# Tuning a minibinder against translation initiation factor IF-2

The binder covers a mostly helical surface of IF-2 from Nocardioidaceae, where aromatic and aliphatic side chains form a hydrophobic patch edged with charges. All structures and outcomes here are model predictions, and none comes from an experiment.

Target sequence: MLRDQLSVGSDAELAGHRARSHLHDGRVIAWTGPYDVPVAVDGEVERTVPAALARRFGADGFWERWTRAECVAKLTGRGVVDLVDLMAAEVPGTDVRLSTLRLPGGIVVSVGRLGDAPNS

Starting minibinder, 83 residues: SEEEELYEKVKSLPSEEAVKFISSEIKRLIANPTDHNRFMYLHLPDVIVDFAKKDKEFVKLMLKSDELTREVFERNVKPALDN

Binder helix 3 lays Phe39 and Leu42 on the patch around target Leu53 and Trp66, while helix 5 meets the target's Val81 to Asp85 stretch. Each variant is built on and compared with the current lead, initially the starting design.

## Binder helices 3 and 5

As a result of changing Asn76 to Asp, predicted affinity decreases sharply. The helix 5 asparagine hydrogen-bonds to the backbone of target Val81 and rests on Val84, whereas the variant has no reliable pose. Aspartate cannot donate that bond, and nearby target Asp85 may repel it.

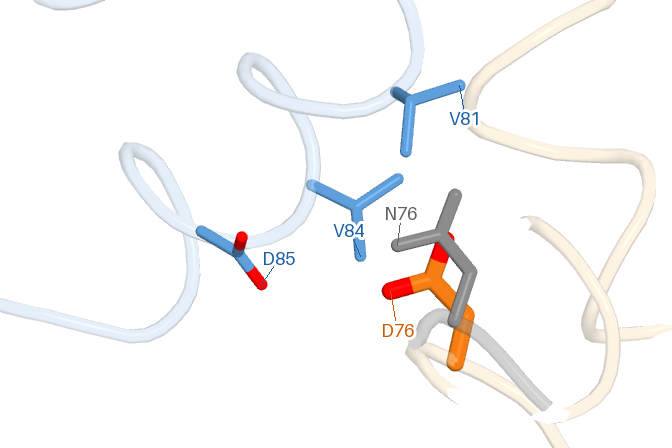
Asn76 to Asp, overlaid on the earlier pose near target Val81, Val84 and Asp85, with the old side chain gray, the new orange and target residues blue. In every panel, a dashed line is a polar contact in that particular model; only those that persist from model to model count as bonds in the text.

Pro45 to Gly is evaluated for its effect on binding, and the computed call is strongly favorable. Both residues only graze target Arg56, but binder Asp46 gains packing and a backbone hydrogen bond with target Leu53, while binder Leu42 loses target Val84. Removing proline plausibly lets helix 3 settle better. This variant becomes the current lead.

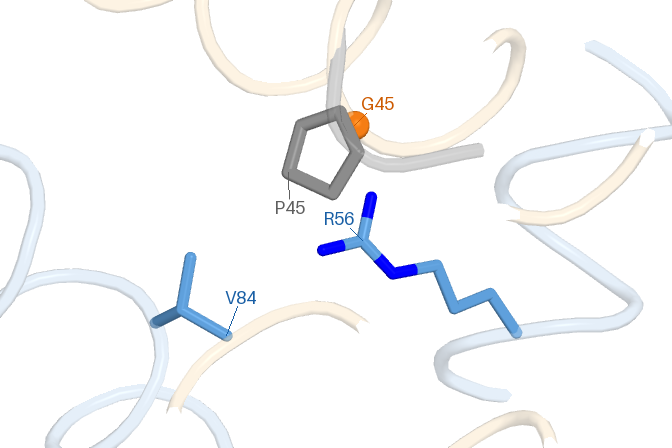
Pro45 to Gly, with target Arg56 and Val84.

Taken on its own, Val49 to Leu appears to disfavor modelled binding. Either side chain merely brushes target Arg56 from helix 3. Binder Gly45 gains a backbone hydrogen bond to that arginine, so the contacts do not explain the decline. Valine stays.

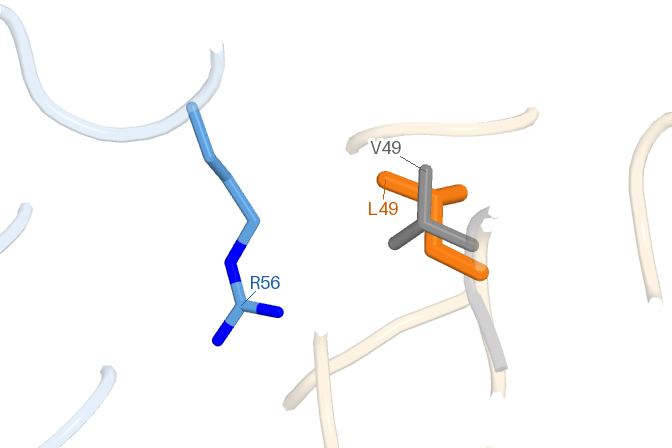
Val49 to Leu, with target Arg56.

Note re Phe39 to Ile, His43 to Tyr and Leu68 to Phe: the set greatly weakens predicted affinity. No credible pose remains. In the current lead, Phe39 lies against target Leu53, Phe62, Trp63 and Trp66, His43 covers target Pro50 and Leu53, and Leu68 has no stable contact. Losing the Phe39 ring is a plausible cause, but is not isolated.

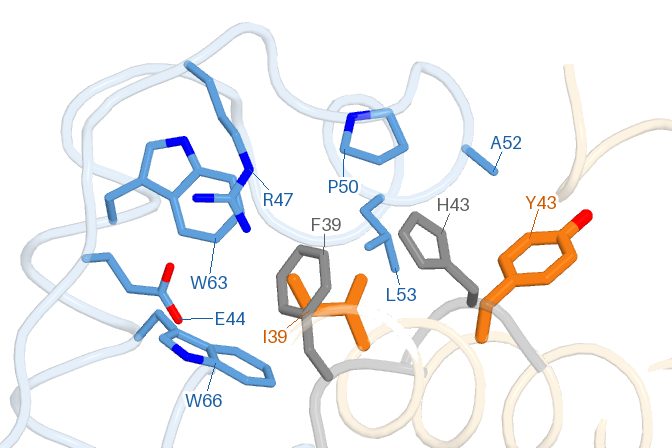
Phe39 to Ile and His43 to Tyr, near target Pro50, Leu53, Trp63 and Trp66.

Per the model, Asn76 to Phe probably impairs recognition of the target severely. The asparagine now has backbone-mediated hydrogen bonds with target Arg56 and Val81; with phenylalanine, the binder cannot be placed confidently. Like aspartate, phenylalanine lacks a side-chain donor, which may explain both results.

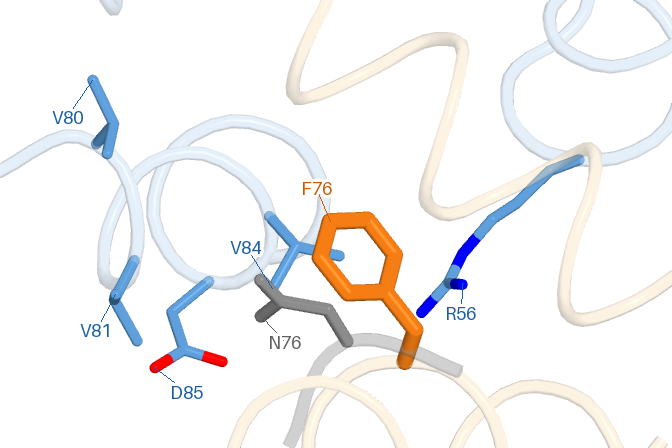
Asn76 to Phe, near target Arg56, Val81 and Val84.

## The charged rim and the patch beside it

As a result of changing Arg38 to Glu, predicted affinity falls steeply. The helix 3 arginine forms a salt bridge with target Glu70 and lies along Val80 and Leu83. The variant has no dependable pose, probably because it sets two acids face to face.

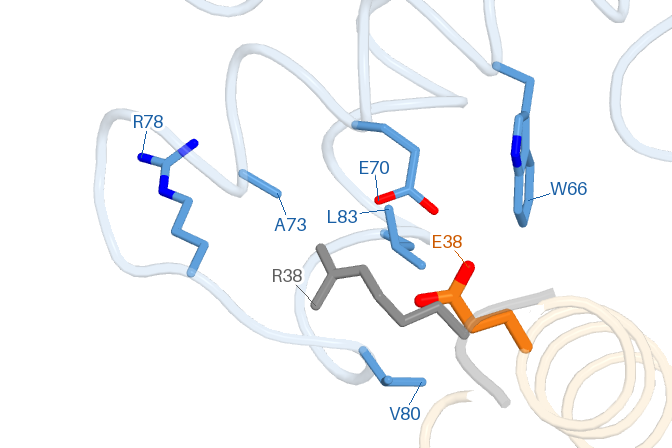
Arg38 to Glu, near target Glu70, Val80 and Leu83.

Asp46 to Ser, Asp50 to Glu and Lys78 to Leu are evaluated together, and the predicted effect on binding is strongly favorable. Ser46 trades a salt bridge with target Arg56 for packing against it. Binder Glu50 reaches target Ala52 and forms a salt bridge with Arg55, where the shorter aspartate has no steady partner. Position 78 makes no lasting contact either way. The longer reach may help, though credit cannot be divided. All three substitutions enter the current lead.

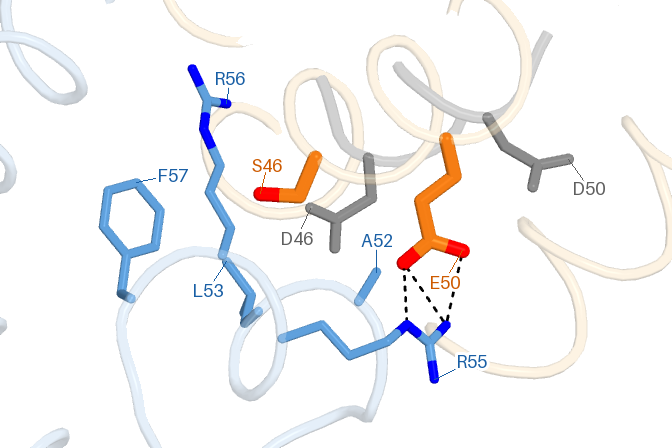
Asp46 to Ser and Asp50 to Glu, near target Ala52, Arg55 and Arg56.

Taken together, Glu3 to Asp, Leu42 to Ile and Ser46 to Glu appear to disfavor modelled binding heavily. Asp3, in helix 1, still touches target Pro50, and Glu46 restores a salt bridge with target Arg56. Ile42, however, loses target Leu53, Phe57, Val84 and Met87 while gaining Val80, and binder Asn76 loses its hydrogen bonds. Isoleucine branches close to the backbone and may fit the patch poorly.

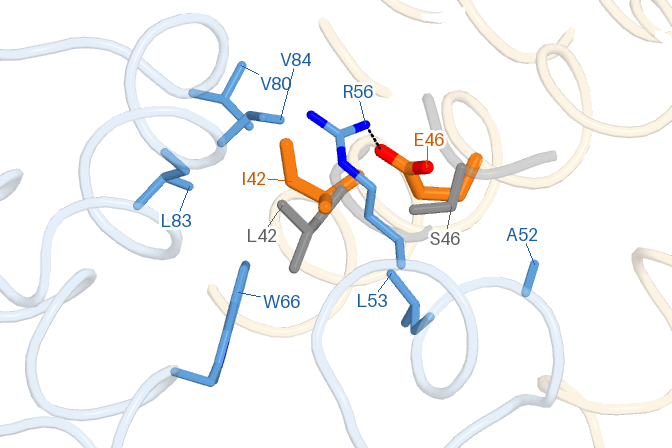
Leu42 to Ile and Ser46 to Glu, near target Leu53, Arg56 and Trp66.

Note re Tyr41 to Phe: it leaves predicted affinity about as is. Both rings pack from helix 3 against target Val80 and Val81, suggesting that the hydroxyl adds little. The current lead keeps tyrosine.

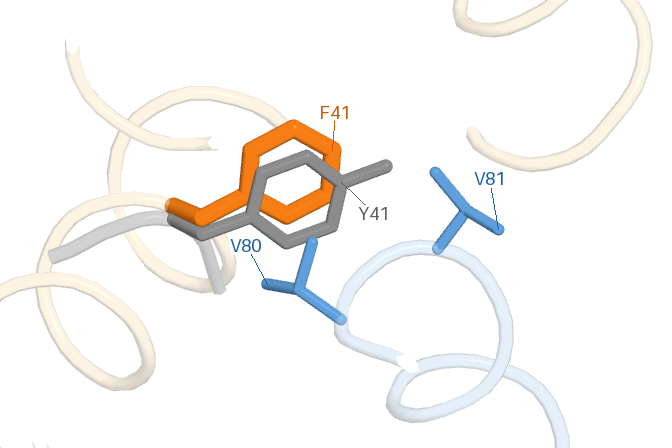
Tyr41 to Phe, with target Val80 and Val81.

Per the model, combining Glu3 to Asp, Arg38 to Lys and Glu50 to Arg probably impairs recognition greatly. Lys38 keeps the salt bridge with target Glu70, but Arg50 puts a like charge beside target Arg55, which pairs with binder Asp3 instead. Binder Asp35 also loses its hydrogen bond to the target His22 backbone and its salt bridge with Lys74. Both the repulsion and these losses could contribute.

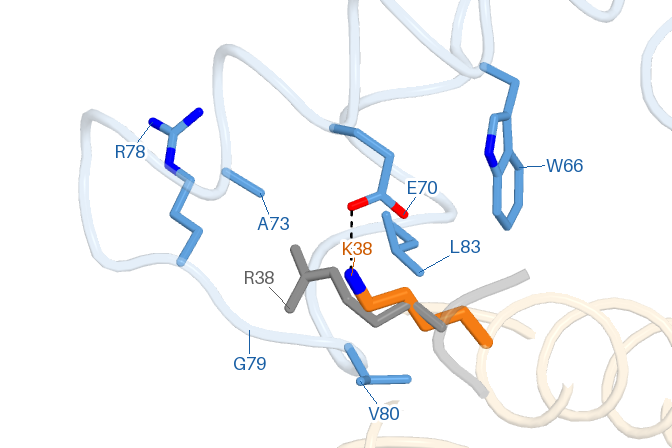
Arg38 to Lys, near target Trp66, Glu70 and Leu83.

As a result of Arg38 to Lys, His43 to Asn and Glu50 to Ile, computed affinity decreases sharply. Asn43 scarcely reaches target Pro50 and Leu53, and Ile50 gives up the salt bridge with target Arg55. Lys38 again holds target Glu70 while binder Asp35 loses target Lys74, hinting that lysine is an imperfect replacement.

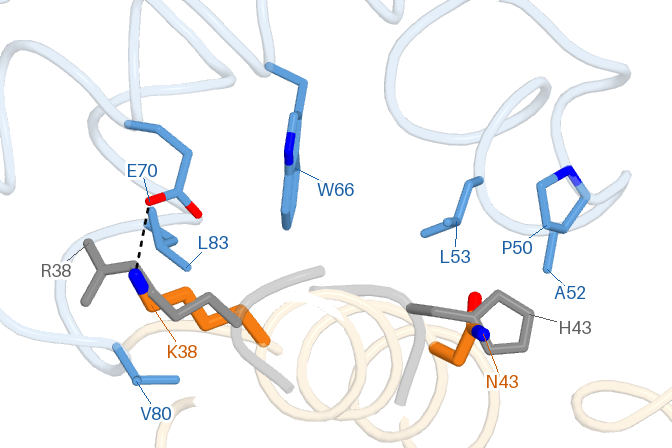
Arg38 to Lys and His43 to Asn, near target Pro50, Leu53 and Glu70.

## The hydrophobic center and its flanks

Ile30 to Met, Asp35 to Trp and Phe39 to Ile are evaluated together, and the computed call on binding is strongly unfavorable. No trustworthy pose emerges. The set alters a helix 2 contact residue, removes the acid paired with target Lys74 and takes a ring out of the aromatic patch. Both Ile39 variants lose their pose, though neither tests that substitution alone.

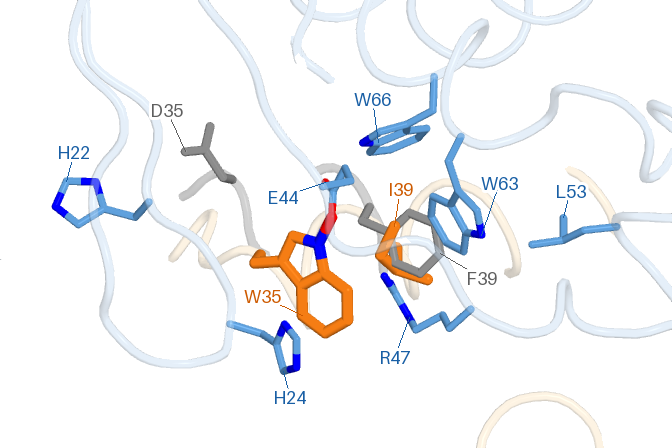
Asp35 to Trp and Phe39 to Ile, near target His22, Leu53, Trp63 and Trp66.

Taken together, Tyr41 to Phe, Gly45 to Met and Val49 to Leu appear to favor modelled binding. Phe41 retains target Val80 and Val81. Met45 adds packing on target Val84 and a backbone hydrogen bond to Arg56, on which binder Leu49 now rests. Singly, in earlier leads, Phe41 is neutral and Leu49 unfavorable, so the gain plausibly involves methionine or its cooperation with them. All three pass into the current lead.

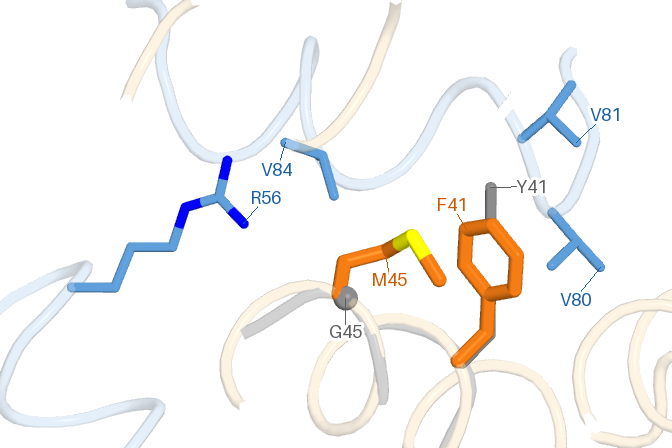
Tyr41 to Phe and Gly45 to Met, with target Arg56, Val80, Val81 and Val84.

Note re Phe41 to Ile, His43 to Leu and Arg75 to Lys: the set weakens predicted affinity. Ile41 exchanges target Val81 for Leu83, and Leu43 keeps the histidine's partners. Lys75, in helix 5, loses the salt bridges with target Asp82 and Asp85, perhaps because arginine's broader head spans those acids better.

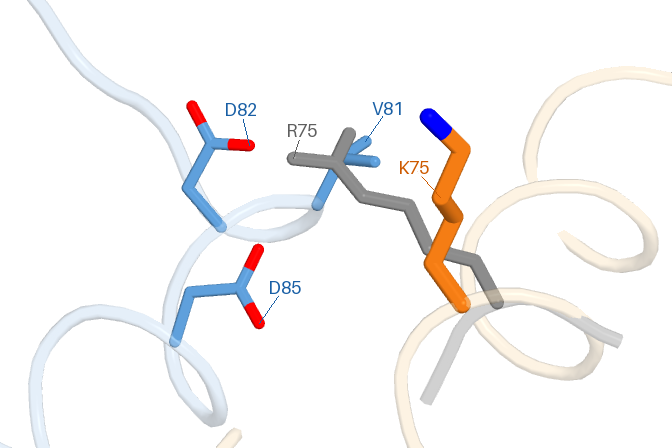
Arg75 to Lys, with target Val81, Asp82 and Asp85.

Per the model, combining Glu3 to Leu, Asn76 to Tyr and Ala80 to Leu probably impairs recognition. The leucines keep their predecessors' contacts. Tyr76, which has a side-chain donor, adds packing and hydrogen bonds with target Val81 and Asp85, while binder Arg75 loses packing on target Val81 and Asp82. This mixed exchange does not clearly explain the decline.

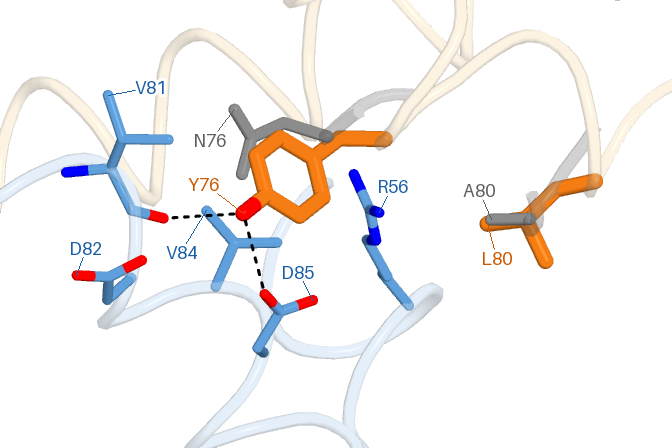
Asn76 to Tyr and Ala80 to Leu, near target Arg56, Val81 and Asp85.

After changing His43 to Trp, predicted affinity roughly holds. The larger ring covers the same target residues, Pro50 and Leu53, so its extra bulk seems to buy nothing. Histidine stays.

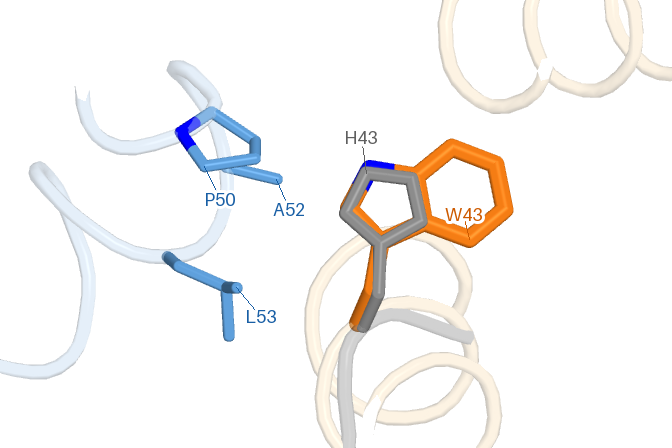
His43 to Trp, with target Pro50, Ala52 and Leu53.

Pro33 to Leu, Ser46 to Phe and Glu50 to Tyr are evaluated together, and the predicted effect on binding is strongly unfavorable. Loop residue 33 still touches target Val80, and Phe46 adds target Phe57 and Val84. Tyr50, however, forfeits the salt bridge with target Arg55, and binder Ile30 and Phe41 lose target Val81. The lost charge or the added bulk may be responsible.

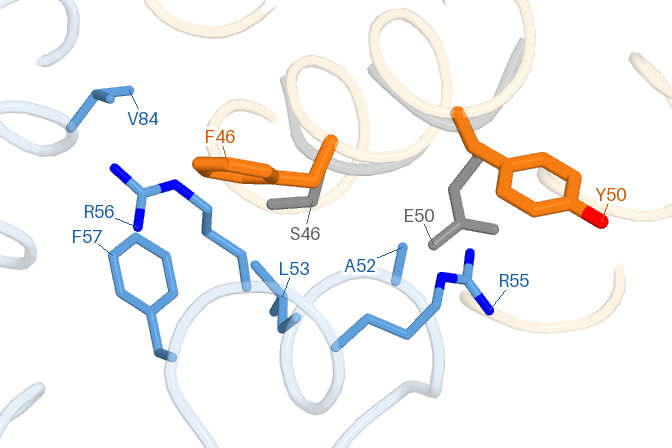
Ser46 to Phe and Glu50 to Tyr, near target Arg55, Arg56, Phe57 and Val84.

Taken on its own, Leu42 to Tyr appears to disfavor modelled binding. Tyrosine keeps leucine's partners and adds target Leu83, but binder Met45 loses its hydrogen bond to target Arg56, and binder Ile30 and Glu50 lose some packing. Despite new hydrogen bonds elsewhere, the ring may fit the patch less well than leucine.

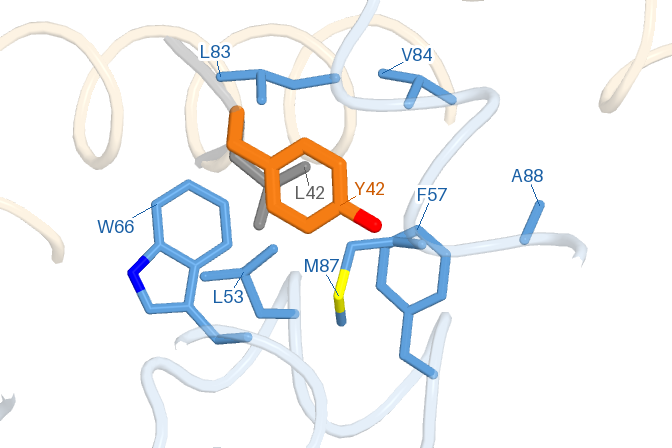
Leu42 to Tyr, near target Leu53, Phe57, Trp66 and Leu83.

## The whole interface

The best design is the variant that adds Phe41, Met45 and Leu49 to the earlier Ser46, Glu50 and Leu78. It is predicted to bind far better than the start, with a confidently modelled interface.

Final sequence: SEEEELYEKVKSLPSEEAVKFISSEIKRLIANPTDHNRFMFLHLMSVILEFAKKDKEFVKLMLKSDELTREVFERNVLPALDN

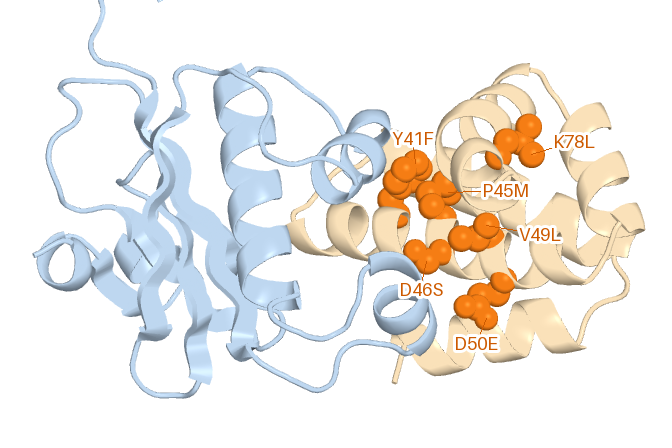
The final complex, with the target pale blue, the binder pale orange and side chains that differ from the start as orange spheres.

The predictions favor a hydrophobic face on binder helix 3, with Phe39 and Leu42 on the patch around target Leu53 and Trp66. Rings suit binder positions 41 and 43, with some latitude in type. Position 45 does better without proline, and methionine there works alongside Leu49. The best designs keep a small serine at 46.

Around the patch, they favor complementary charges: binder Asp35 with target Lys74, binder Arg38 with target Glu70, binder Glu50 with target Arg55, and binder Arg75 with target Asp82 and Asp85. Asparagine is preferred at binder position 76.

Single substitutions argue against glutamate at binder position 38, tyrosine at 42, and aspartate or phenylalanine at 76. Combined variants warn, less directly, against isoleucine at 39 or 42 and against removing the acid at 50. Extra contacts at one position do not reliably improve predicted binding when neighboring residues lose theirs.